Mutations in a nanobody designed against a long-chain-fatty-acid–CoA ligase

The target was a bacterial long-chain-fatty-acid–CoA ligase, modelled with this sequence: MNAFPSTMMDEELNLWDFLERAAALFGRKEVVSRLHTGEVHRTTYAEVYQRARRLMGGLKALGVGVGDRVATLGFNHFRHLEAYFAVPGMGAVLHTANPRLSPREIAYILNHAEDKVLLFDPQLMPLVEALRPELKTVKHFVVMDEKAPRAT

The starting nanobody, numbered sequentially rather than by an antibody scheme, was: QVQLVESGGGLVQPGGSLRLSCAASGFTSSNGFGGWFRQDPGKEREFVAALAWSDDFTAYADSVKGRFTISRDNAKNTLYLQMNNPKPEDTAVYYCARSDGYGFFYLPESYRYWGQGTQVTVSS

Predicted complex (target, then binder):
Amino acid sequence: MNAFPSTMMDEELNLWDFLERAAALFGRKEVVSRLHTGEVHRTTYAEVYQRARRLMGGLKALGVGVGDRVATLGFNHFRHLEAYFAVPGMGAVLHTANPRLSPREIAYILNHAEDKVLLFDPQLMPLVEALRPELKTVKHFVVMDEKAPRAT
Amino acid sequence: QVQLVESGGGLVQPGGSLRLSCAASGFTSSNGFGGWFRQDPGKEREFVAALAWSDDFTAYADSVKGRFTISRDNAKNTLYLQMNNPKPEDTAVYYCARSDGYGFFYLPESYRYWGQGTQVTVSS
Repeated sequence: MNAFPSTMMDEELNLWDFLERAAALFGRKEVVSRLHTGEVHRTTYAEVYQRARRLMGGLKALGVGVGDRVATLGFNHFRHLEAYFAVPGMGAVLHTANPRLSPREIAYILNHAEDKVLLFDPQLMPLVEALRPELKTVKHFVVMDEKAPRAT
Repeated sequence: QVQLVESGGGLVQPGGSLRLSCAASGFTSSNGFGGWFRQDPGKEREFVAALAWSDDFTAYADSVKGRFTISRDNAKNTLYLQMNNPKPEDTAVYYCARSDGYGFFYLPESYRYWGQGTQVTVSS
């Protein structure tokens, strides 16, 4: 059903159920990440949950449904954890694309996967703008602004 | 040792044309970008154009799109910038750059090798 494996006890557990419980039980607990650049990123389970809920609502408003494919590009995984919970949590399929591939390889991968939505970090705006003419399946381009995701 | 040498800069009239060249010597990756940047005194380097060496993907700053064309000659290991219809605001020192791999073609930090720069002045 969702992208996360495993059946437990009476029903299948997924990452969305984990995040809901973590936010309810350990909401103030920090999620601390050391980025490969040496930068340290800090957030909480409650903050990740709220951001994930907002993203899910935004994606639903764009028409994303079960089985639709949503790509990420150039995310620092730890700064945008909400996508890894929200997309599978709504029954959509998450695809992560490597921004270190050549631009035409990125376009090929996104088209081949038939991604409907592209989520990207604001610093990648010039790359995404250069890719738009070659992206055949992406219908919505969503920049993951620090305050809130927004369609471009 | 890799060296990048720009040439072709100088004075040009508005509406004319000028072609910058960037000859590379030493080894460079066949994966990565060739790029052109420009800089006014006291400001950061500004992205102008980039070309992906492996497949000729090109991208341009909005301010030069439709007027400038980036190209290359593999046999000469040379990157070019054709500047058509230059404007006074295009006056700057132009730098060529090469990266070892792909990434953020518009960021100076993505480029490992740099030339010394060539002045372009667009008179009014």

All structures and binding effects described here were computed rather than measured.

In round 1, when Asp56 to Gly in CDR2 and Tyr106 to Trp in CDR3 were introduced into the starting binder, the predicted complex was tighter. Tyr106 had hydrogen-bonded to the backbone of target Gln123 and rested against Gln123, Pro126 and Leu127. Trp106 gave up that bond and lay against target Leu124, Pro126 and Leu127, a nonpolar helical surface that plausibly suited the larger ring. Binder position 56 only grazed target Arg104 with either residue. The double mutant became the template, the running best on which further mutations were made.

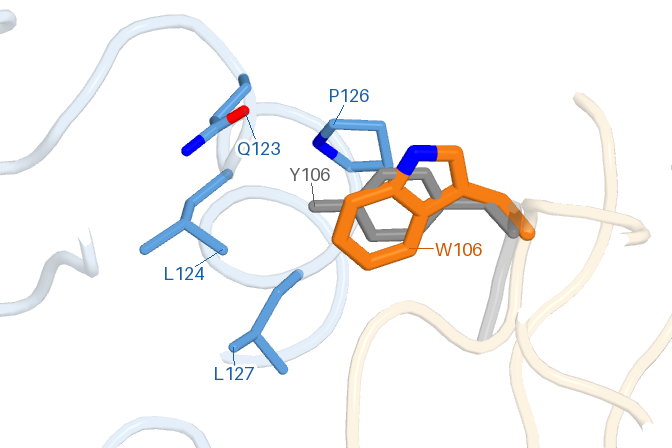
Tyr106 to Trp beside target Gln123, Leu124, Pro126 and Leu127, with the old side chain gray, the new one orange and target residues blue. In every panel, a dashed line is a polar contact in that particular model; the description keeps to bonds found in a majority of the models.

In round 2, the binder was given Phe57 to Ile in CDR2 and was expected to bind far worse. Phe57 had lain against Pro103, Arg104, Ala130 and Glu134, bridging two helical stretches of the target. The variant could not be placed reliably, so its contacts were unknown. A shorter, branched side chain probably could not replace the flat ring, and Phe57 was retained.

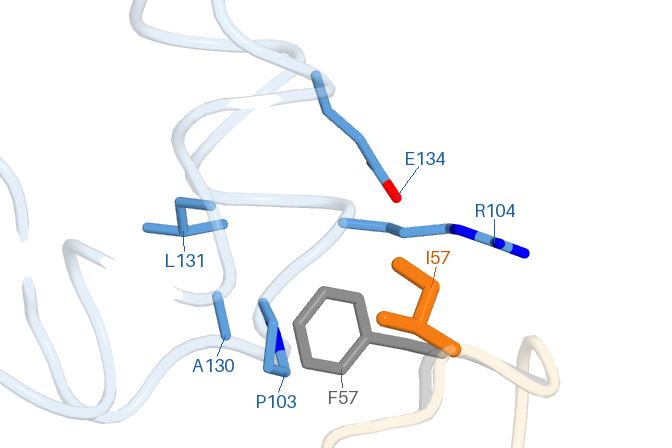
Phe57 to Ile, overlaid on the earlier design's pose, near target Pro103, Arg104, Ala130 and Glu134.

In round 3, grafting Phe33 to Trp in CDR1, with Tyr102 to Arg and Gly103 to Ala in CDR3, onto the template left its predicted grip about the same. Trp33 touched target Pro103, as Phe33 had. Arg102 kept the tyrosine's contact with target Leu101, lost Ser102 and hydrogen-bonded to the backbone of Arg100, which binder Phe104 now also reached. Position 103 of the binder made no lasting contact before or after. Gains and losses may have cancelled, and none of the mutations was kept.

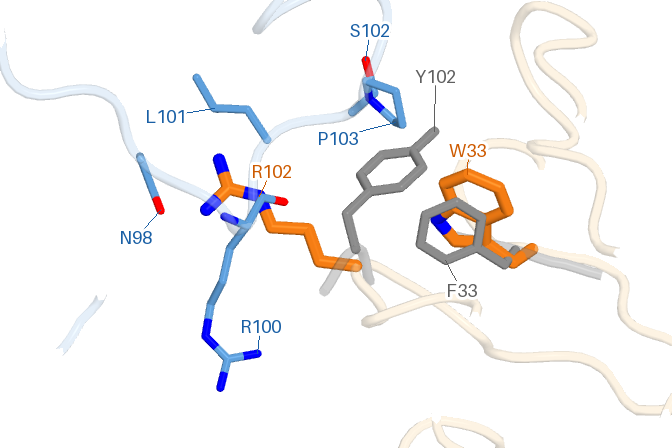
Tyr102 to Arg and Phe33 to Trp beside target Arg100, Leu101, Ser102 and Pro103.

Round 4 evaluated Gly32 to Phe in CDR1, with Phe104 to Leu and Glu109 to Ser in CDR3, and the computed effect on binding was favorable. Phe104 had touched target Phe75, Gln123 and Leu124, whereas the smaller, still hydrophobic Leu104 met only the loop residue Phe75. Binder positions 32 and 109 had no persistent target contact in either form. The contacts therefore did not explain the gain, and no single mutation could be credited. All three entered the template.

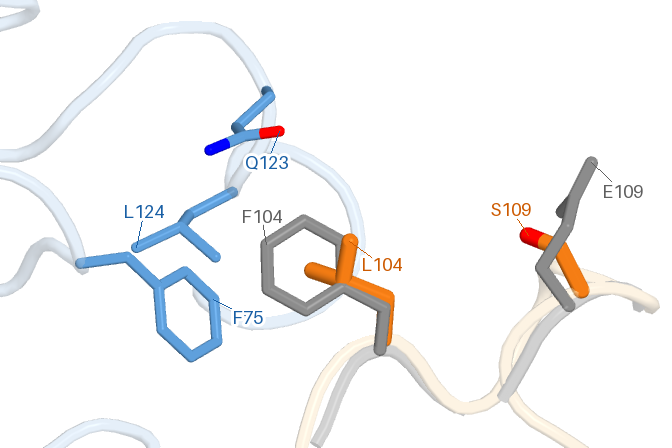
Phe104 to Leu and Glu109 to Ser, shown with target Phe75, Gln123 and Leu124.

According to the prediction in round 5, the variant carrying Tyr102 to Leu and Leu104 to Phe bound worse than the template. Tyr102 had lain along the target loop formed by Arg100, Leu101 and Ser102, and Leu102 no longer reached Arg100. The restored Phe104 touched target Leu124 instead of Phe75. Either lost contact could have contributed, and both mutations were discarded.

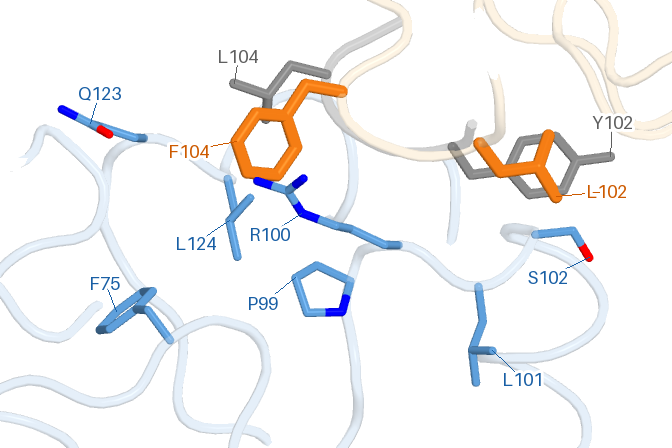
Tyr102 to Leu and Leu104 to Phe near target Phe75, Arg100, Leu101, Ser102 and Leu124.

In round 6, when Tyr102 to Trp, Gly103 to Leu and Leu104 to Val were introduced in CDR3, the modelled complex was weaker. Trp102 stayed on target Leu101 and Ser102 but left Arg100. Binder Leu103 lost the glycine's slight contact with target Phe75 and Pro99, while Val104 still met Phe75. Elsewhere, binder Phe57 gained target Leu131, and binder Asp55 lost a hydrogen bond to target Ser102. The template was unchanged.

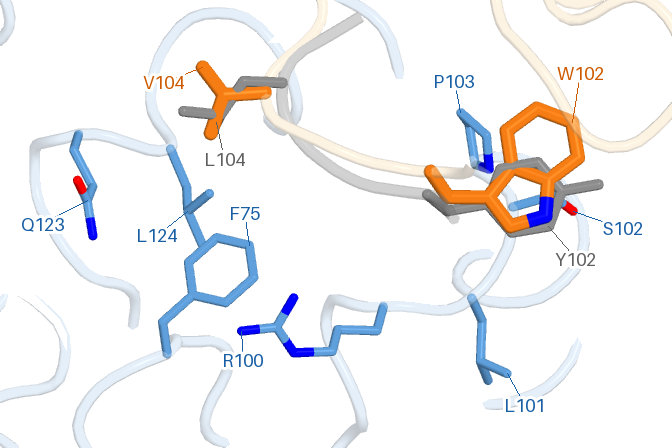
Tyr102 to Trp and Leu104 to Val near target Phe75, Arg100, Leu101 and Ser102.

Given Tyr102 to Trp alone in round 7, the binder was predicted to bind about as well as the template. Trp102 again touched target Leu101 and Ser102 without Arg100, and binder Asp55 again lost its bond to target Ser102. Another large aromatic ring was thus tolerated despite those losses. This pointed to the mutations at binder positions 103 and 104, alone or combined with Trp102, as the source of the decline in round 6. Tyr102 remained.

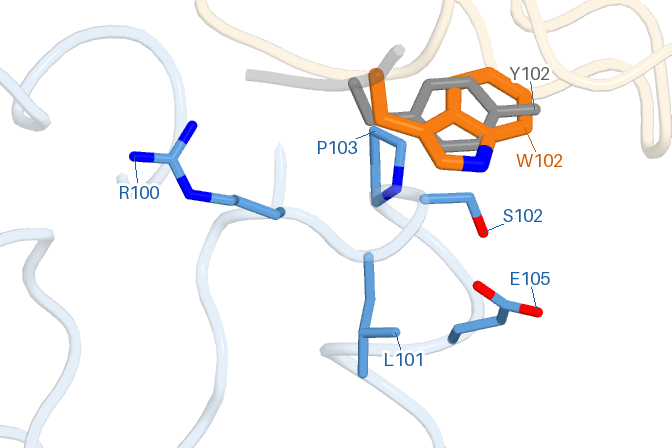
Tyr102 to Trp beside target Arg100, Leu101, Ser102 and Pro103.

In round 8, grafting Asp55 to Asn and Gly56 to Leu onto the template's CDR2 greatly loosened its predicted grip. Asp55 had hydrogen-bonded to target Ser102 and lain against Arg104, with which it also shared a backbone hydrogen bond. Gly56 had only brushed that arginine. No dependable pose emerged for the variant. Removing a negative charge near the arginine, at the start of a helix, may have been costly, as may adding bulk at position 56. Neither mutation was kept.

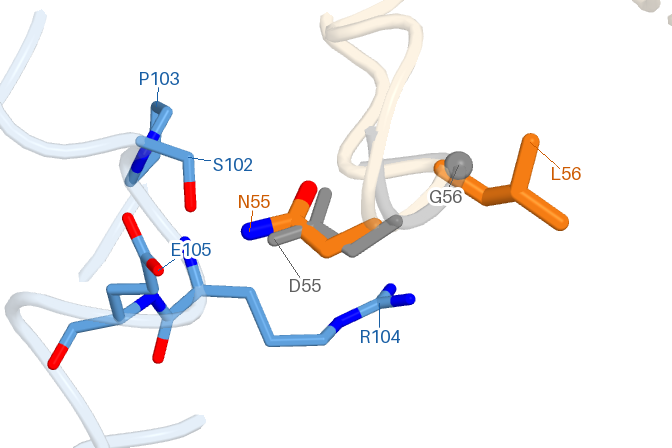
Asp55 to Asn and Gly56 to Leu, overlaid on the earlier design's pose, near target Ser102, Pro103, Arg104 and Glu105.

Round 9 evaluated Phe57 to Tyr, and the predicted effect on binding was roughly neutral. Tyr57 preserved the contacts with target Pro103 and Arg104 but not the one with Ala130, and binder Asp55 now sat close to the like-charged target Glu105. The ring appeared sufficient to hold this site, with no net benefit from the hydroxyl. Phe57 stayed in the template.

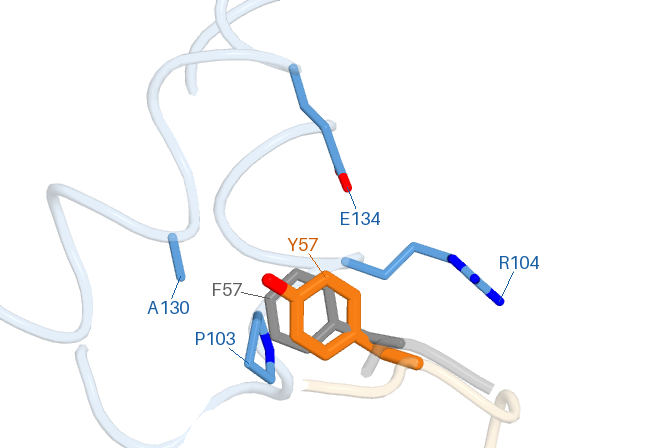
Phe57 to Tyr beside target Pro103, Arg104, Ala130 and Glu134.

According to the prediction in round 10, the Gly56 to Asp reversion bound about as well as the template. Like glycine, the aspartate only skimmed target Arg104, so its charge apparently added little. Although the background had changed since round 1, this suggested that Trp106 had supplied that round's gain. Gly56 was retained.

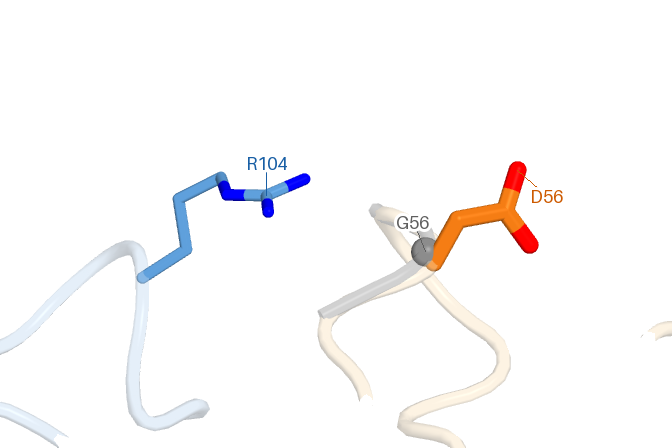
Gly56 to Asp beside target Arg104.

In round 11, when Phe57 to Trp was introduced, the computed complex was tighter. Trp57 kept the phenylalanine's contacts with target Pro103, Arg104 and Ala130 and added a hydrogen bond to Glu134. Indole offers both a broad face and an NH donor, which probably let it cover the nonpolar surface while reaching the carboxylate. Phenylalanine lacked a donor, tyrosine had not formed this bond, and isoleucine had neither ring nor donor. The variant became the template.

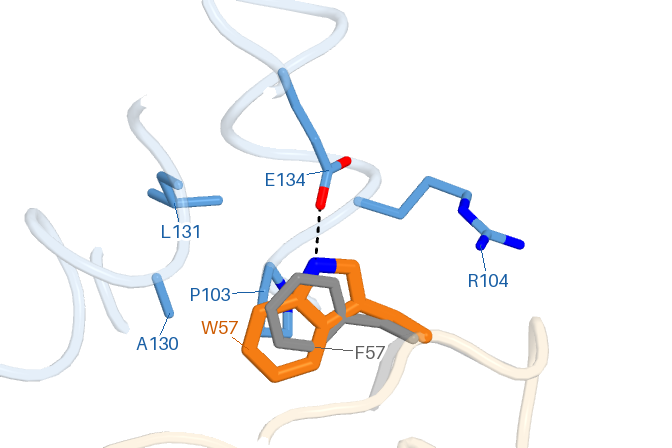
Phe57 to Trp beside target Pro103, Arg104, Ala130, Leu131 and Glu134.

With Asp55 to Ser and Tyr102 to Lys in round 12, the binder was expected to bind far worse. Its position on the target was too uncertain to assign contacts. The mutations removed both the carboxylate near target Ser102 and Arg104 and the ring along target Arg100 to Ser102. Positive charge at binder position 102 was an unlikely sole cause, since arginine had been tolerated there in round 3. The pair was dropped.

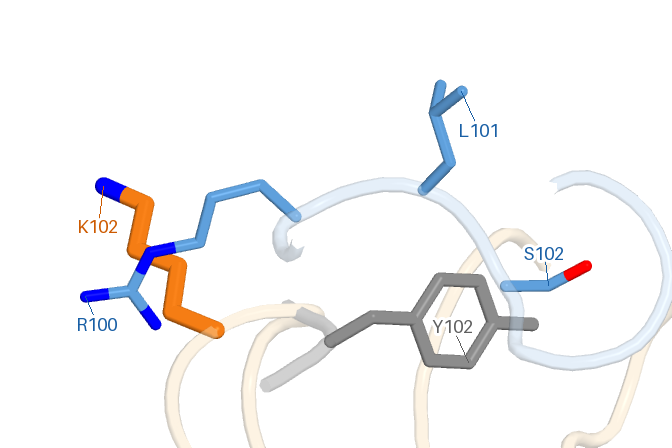
Tyr102 to Lys, overlaid on the earlier design's pose, near target Arg100, Leu101 and Ser102.

In round 13, grafting Asp55 to Glu, Tyr102 to Asp and Phe105 to Trp onto the template sharply loosened its predicted grip. Glu55 reproduced the aspartate's interactions with target Ser102 and Arg104. In CDR3, Trp105 extended the phenylalanine's contact with target Leu127 to Pro126 and Ala130. Asp102, however, touched only target Arg100, having lost Leu101 and Ser102. That short, charged replacement was the most visible suspect, although it was not tested alone. The template was retained.

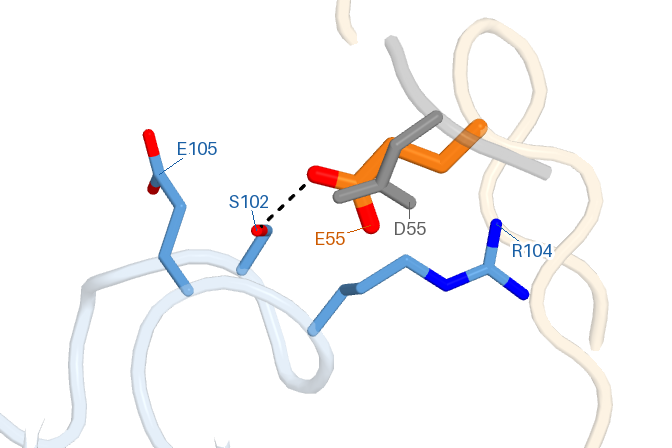
Asp55 to Glu beside target Ser102, Arg104 and Glu105.

Round 14 evaluated Asp55 to Asn with Tyr102 to Glu, and the prediction for binding was strongly unfavorable. The variant had no trustworthy pose. Any attraction between Glu102 and target Arg100 apparently did not offset losing the ring and the charge at binder position 55. Asn55 had also featured in the large decline of round 8, but likewise with another mutation. Neither change was carried forward.

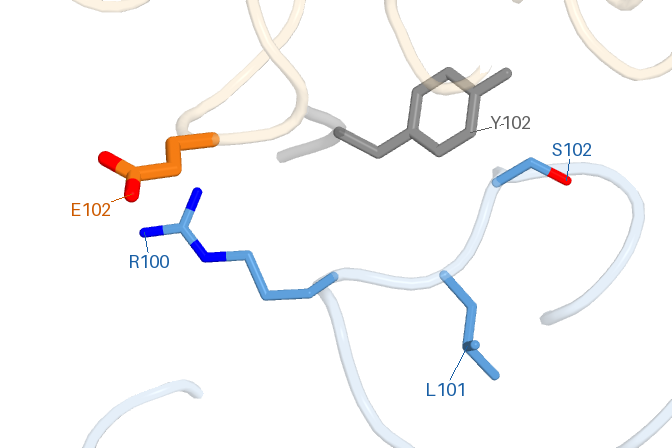
Tyr102 to Glu, overlaid on the earlier design's pose, near target Arg100, Leu101 and Ser102.

According to the prediction in round 15, the variant with Ser54 to Gly, Gly56 to Tyr and Tyr102 to Met bound far worse than the template. In CDR2, Ser54 and Gly56 had only lightly touched target Ser102 and Arg104, respectively. The new complex could not be modelled with confidence. Bulk at binder position 56 or a flexible chain in place of the Tyr102 ring could have been responsible, and the set was discarded.

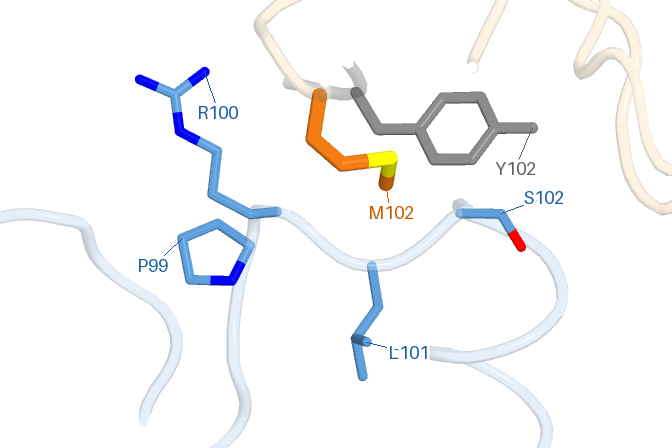
Tyr102 to Met, overlaid on the earlier design's pose, near target Pro99, Arg100, Leu101 and Ser102.

In round 16, when Tyr102 to Val was introduced alone, the predicted complex was much weaker. Val102 still touched target Arg100, Leu101 and Ser102, so the identity of its partners did not explain the loss. Tyrosine, tryptophan and arginine, the residues tolerated here, all carry a large planar group, and the small, branched valine probably covered the loop less well. Tyr102 was kept.

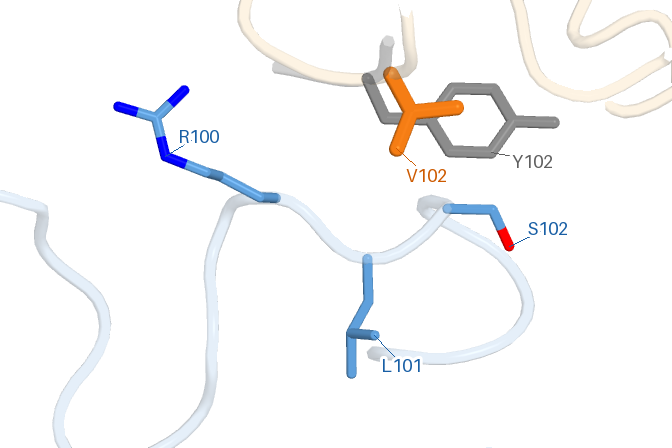
Tyr102 to Val beside target Arg100, Leu101 and Ser102.

Given Ser54 to Met, Asp55 to Ser and Phe105 to Asn in round 17, the binder was expected to bind far worse. No credible pose was obtained. The mutations enlarged a residue beside target Ser102, removed the neighboring carboxylate and replaced the ring on target Leu127 with a small polar group. Their effects could not be separated, and the template stood.

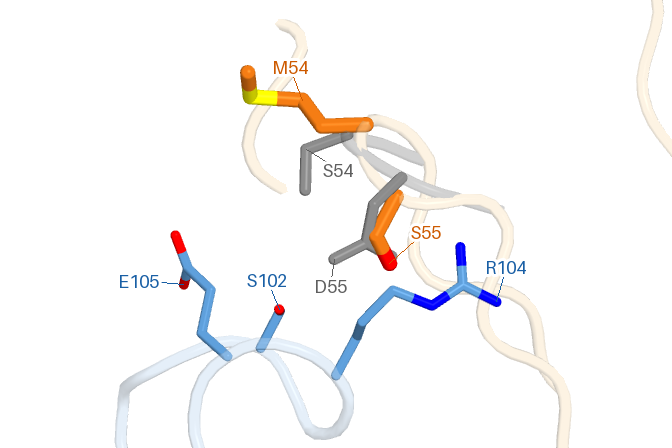
Asp55 to Ser and Ser54 to Met, overlaid on the earlier design's pose, near target Ser102, Arg104 and Glu105.

The best design overall came from round 11 and carried Gly32 to Phe, Asp56 to Gly, Phe57 to Trp, Phe104 to Leu, Tyr106 to Trp and Glu109 to Ser. It was predicted to bind far better than the starting nanobody, with a confidently modelled interface. Its sequence was: QVQLVESGGGLVQPGGSLRLSCAASGFTSSNFFGGWFRQDPGKEREFVAALAWSDGWTAYADSVKGRFTISRDNAKNTLYLQMNNPKPEDTAVYYCARSDGYGLFWLPSSYRYWGQGTQVTVSS

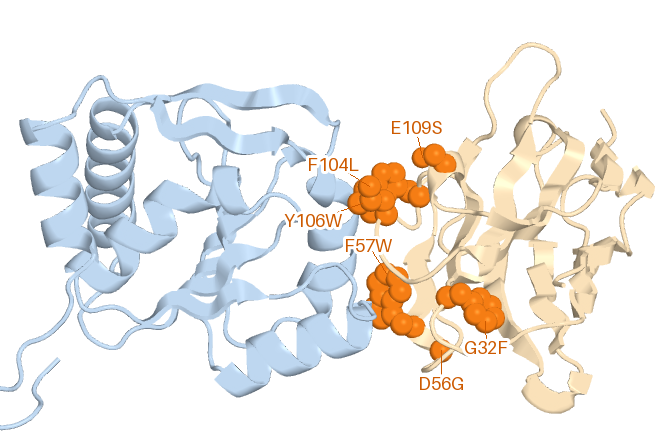
The whole final complex, with the target pale blue, the binder pale orange and side chains that differ from the start as orange spheres.

For this target, the predictions favored an aromatic residue at binder position 57, preferably tryptophan, covering target Pro103, Arg104 and Ala130 and hydrogen-bonding to Glu134. They favored a large planar side chain at binder position 102, such as the original tyrosine, along the target loop from Arg100 to Ser102. Binder Asp55 supplied hydrogen bonds to target Ser102 and Arg104, and every variant replacing it fared far worse, although each carried other mutations. Hydrophobic binder side chains completed the interface: Phe33 on target Pro103, Leu104 on Phe75, Phe105 on Leu127, and Trp106 on Leu124, Pro126 and Leu127.

The clearest substitutions to avoid in the binder, each predicted to be very costly alone, were isoleucine at position 57 and valine at position 102. Acidic residues, leucine, methionine or lysine at 102 and bulky residues at 56 were also disfavored, but only on evidence from combined mutations.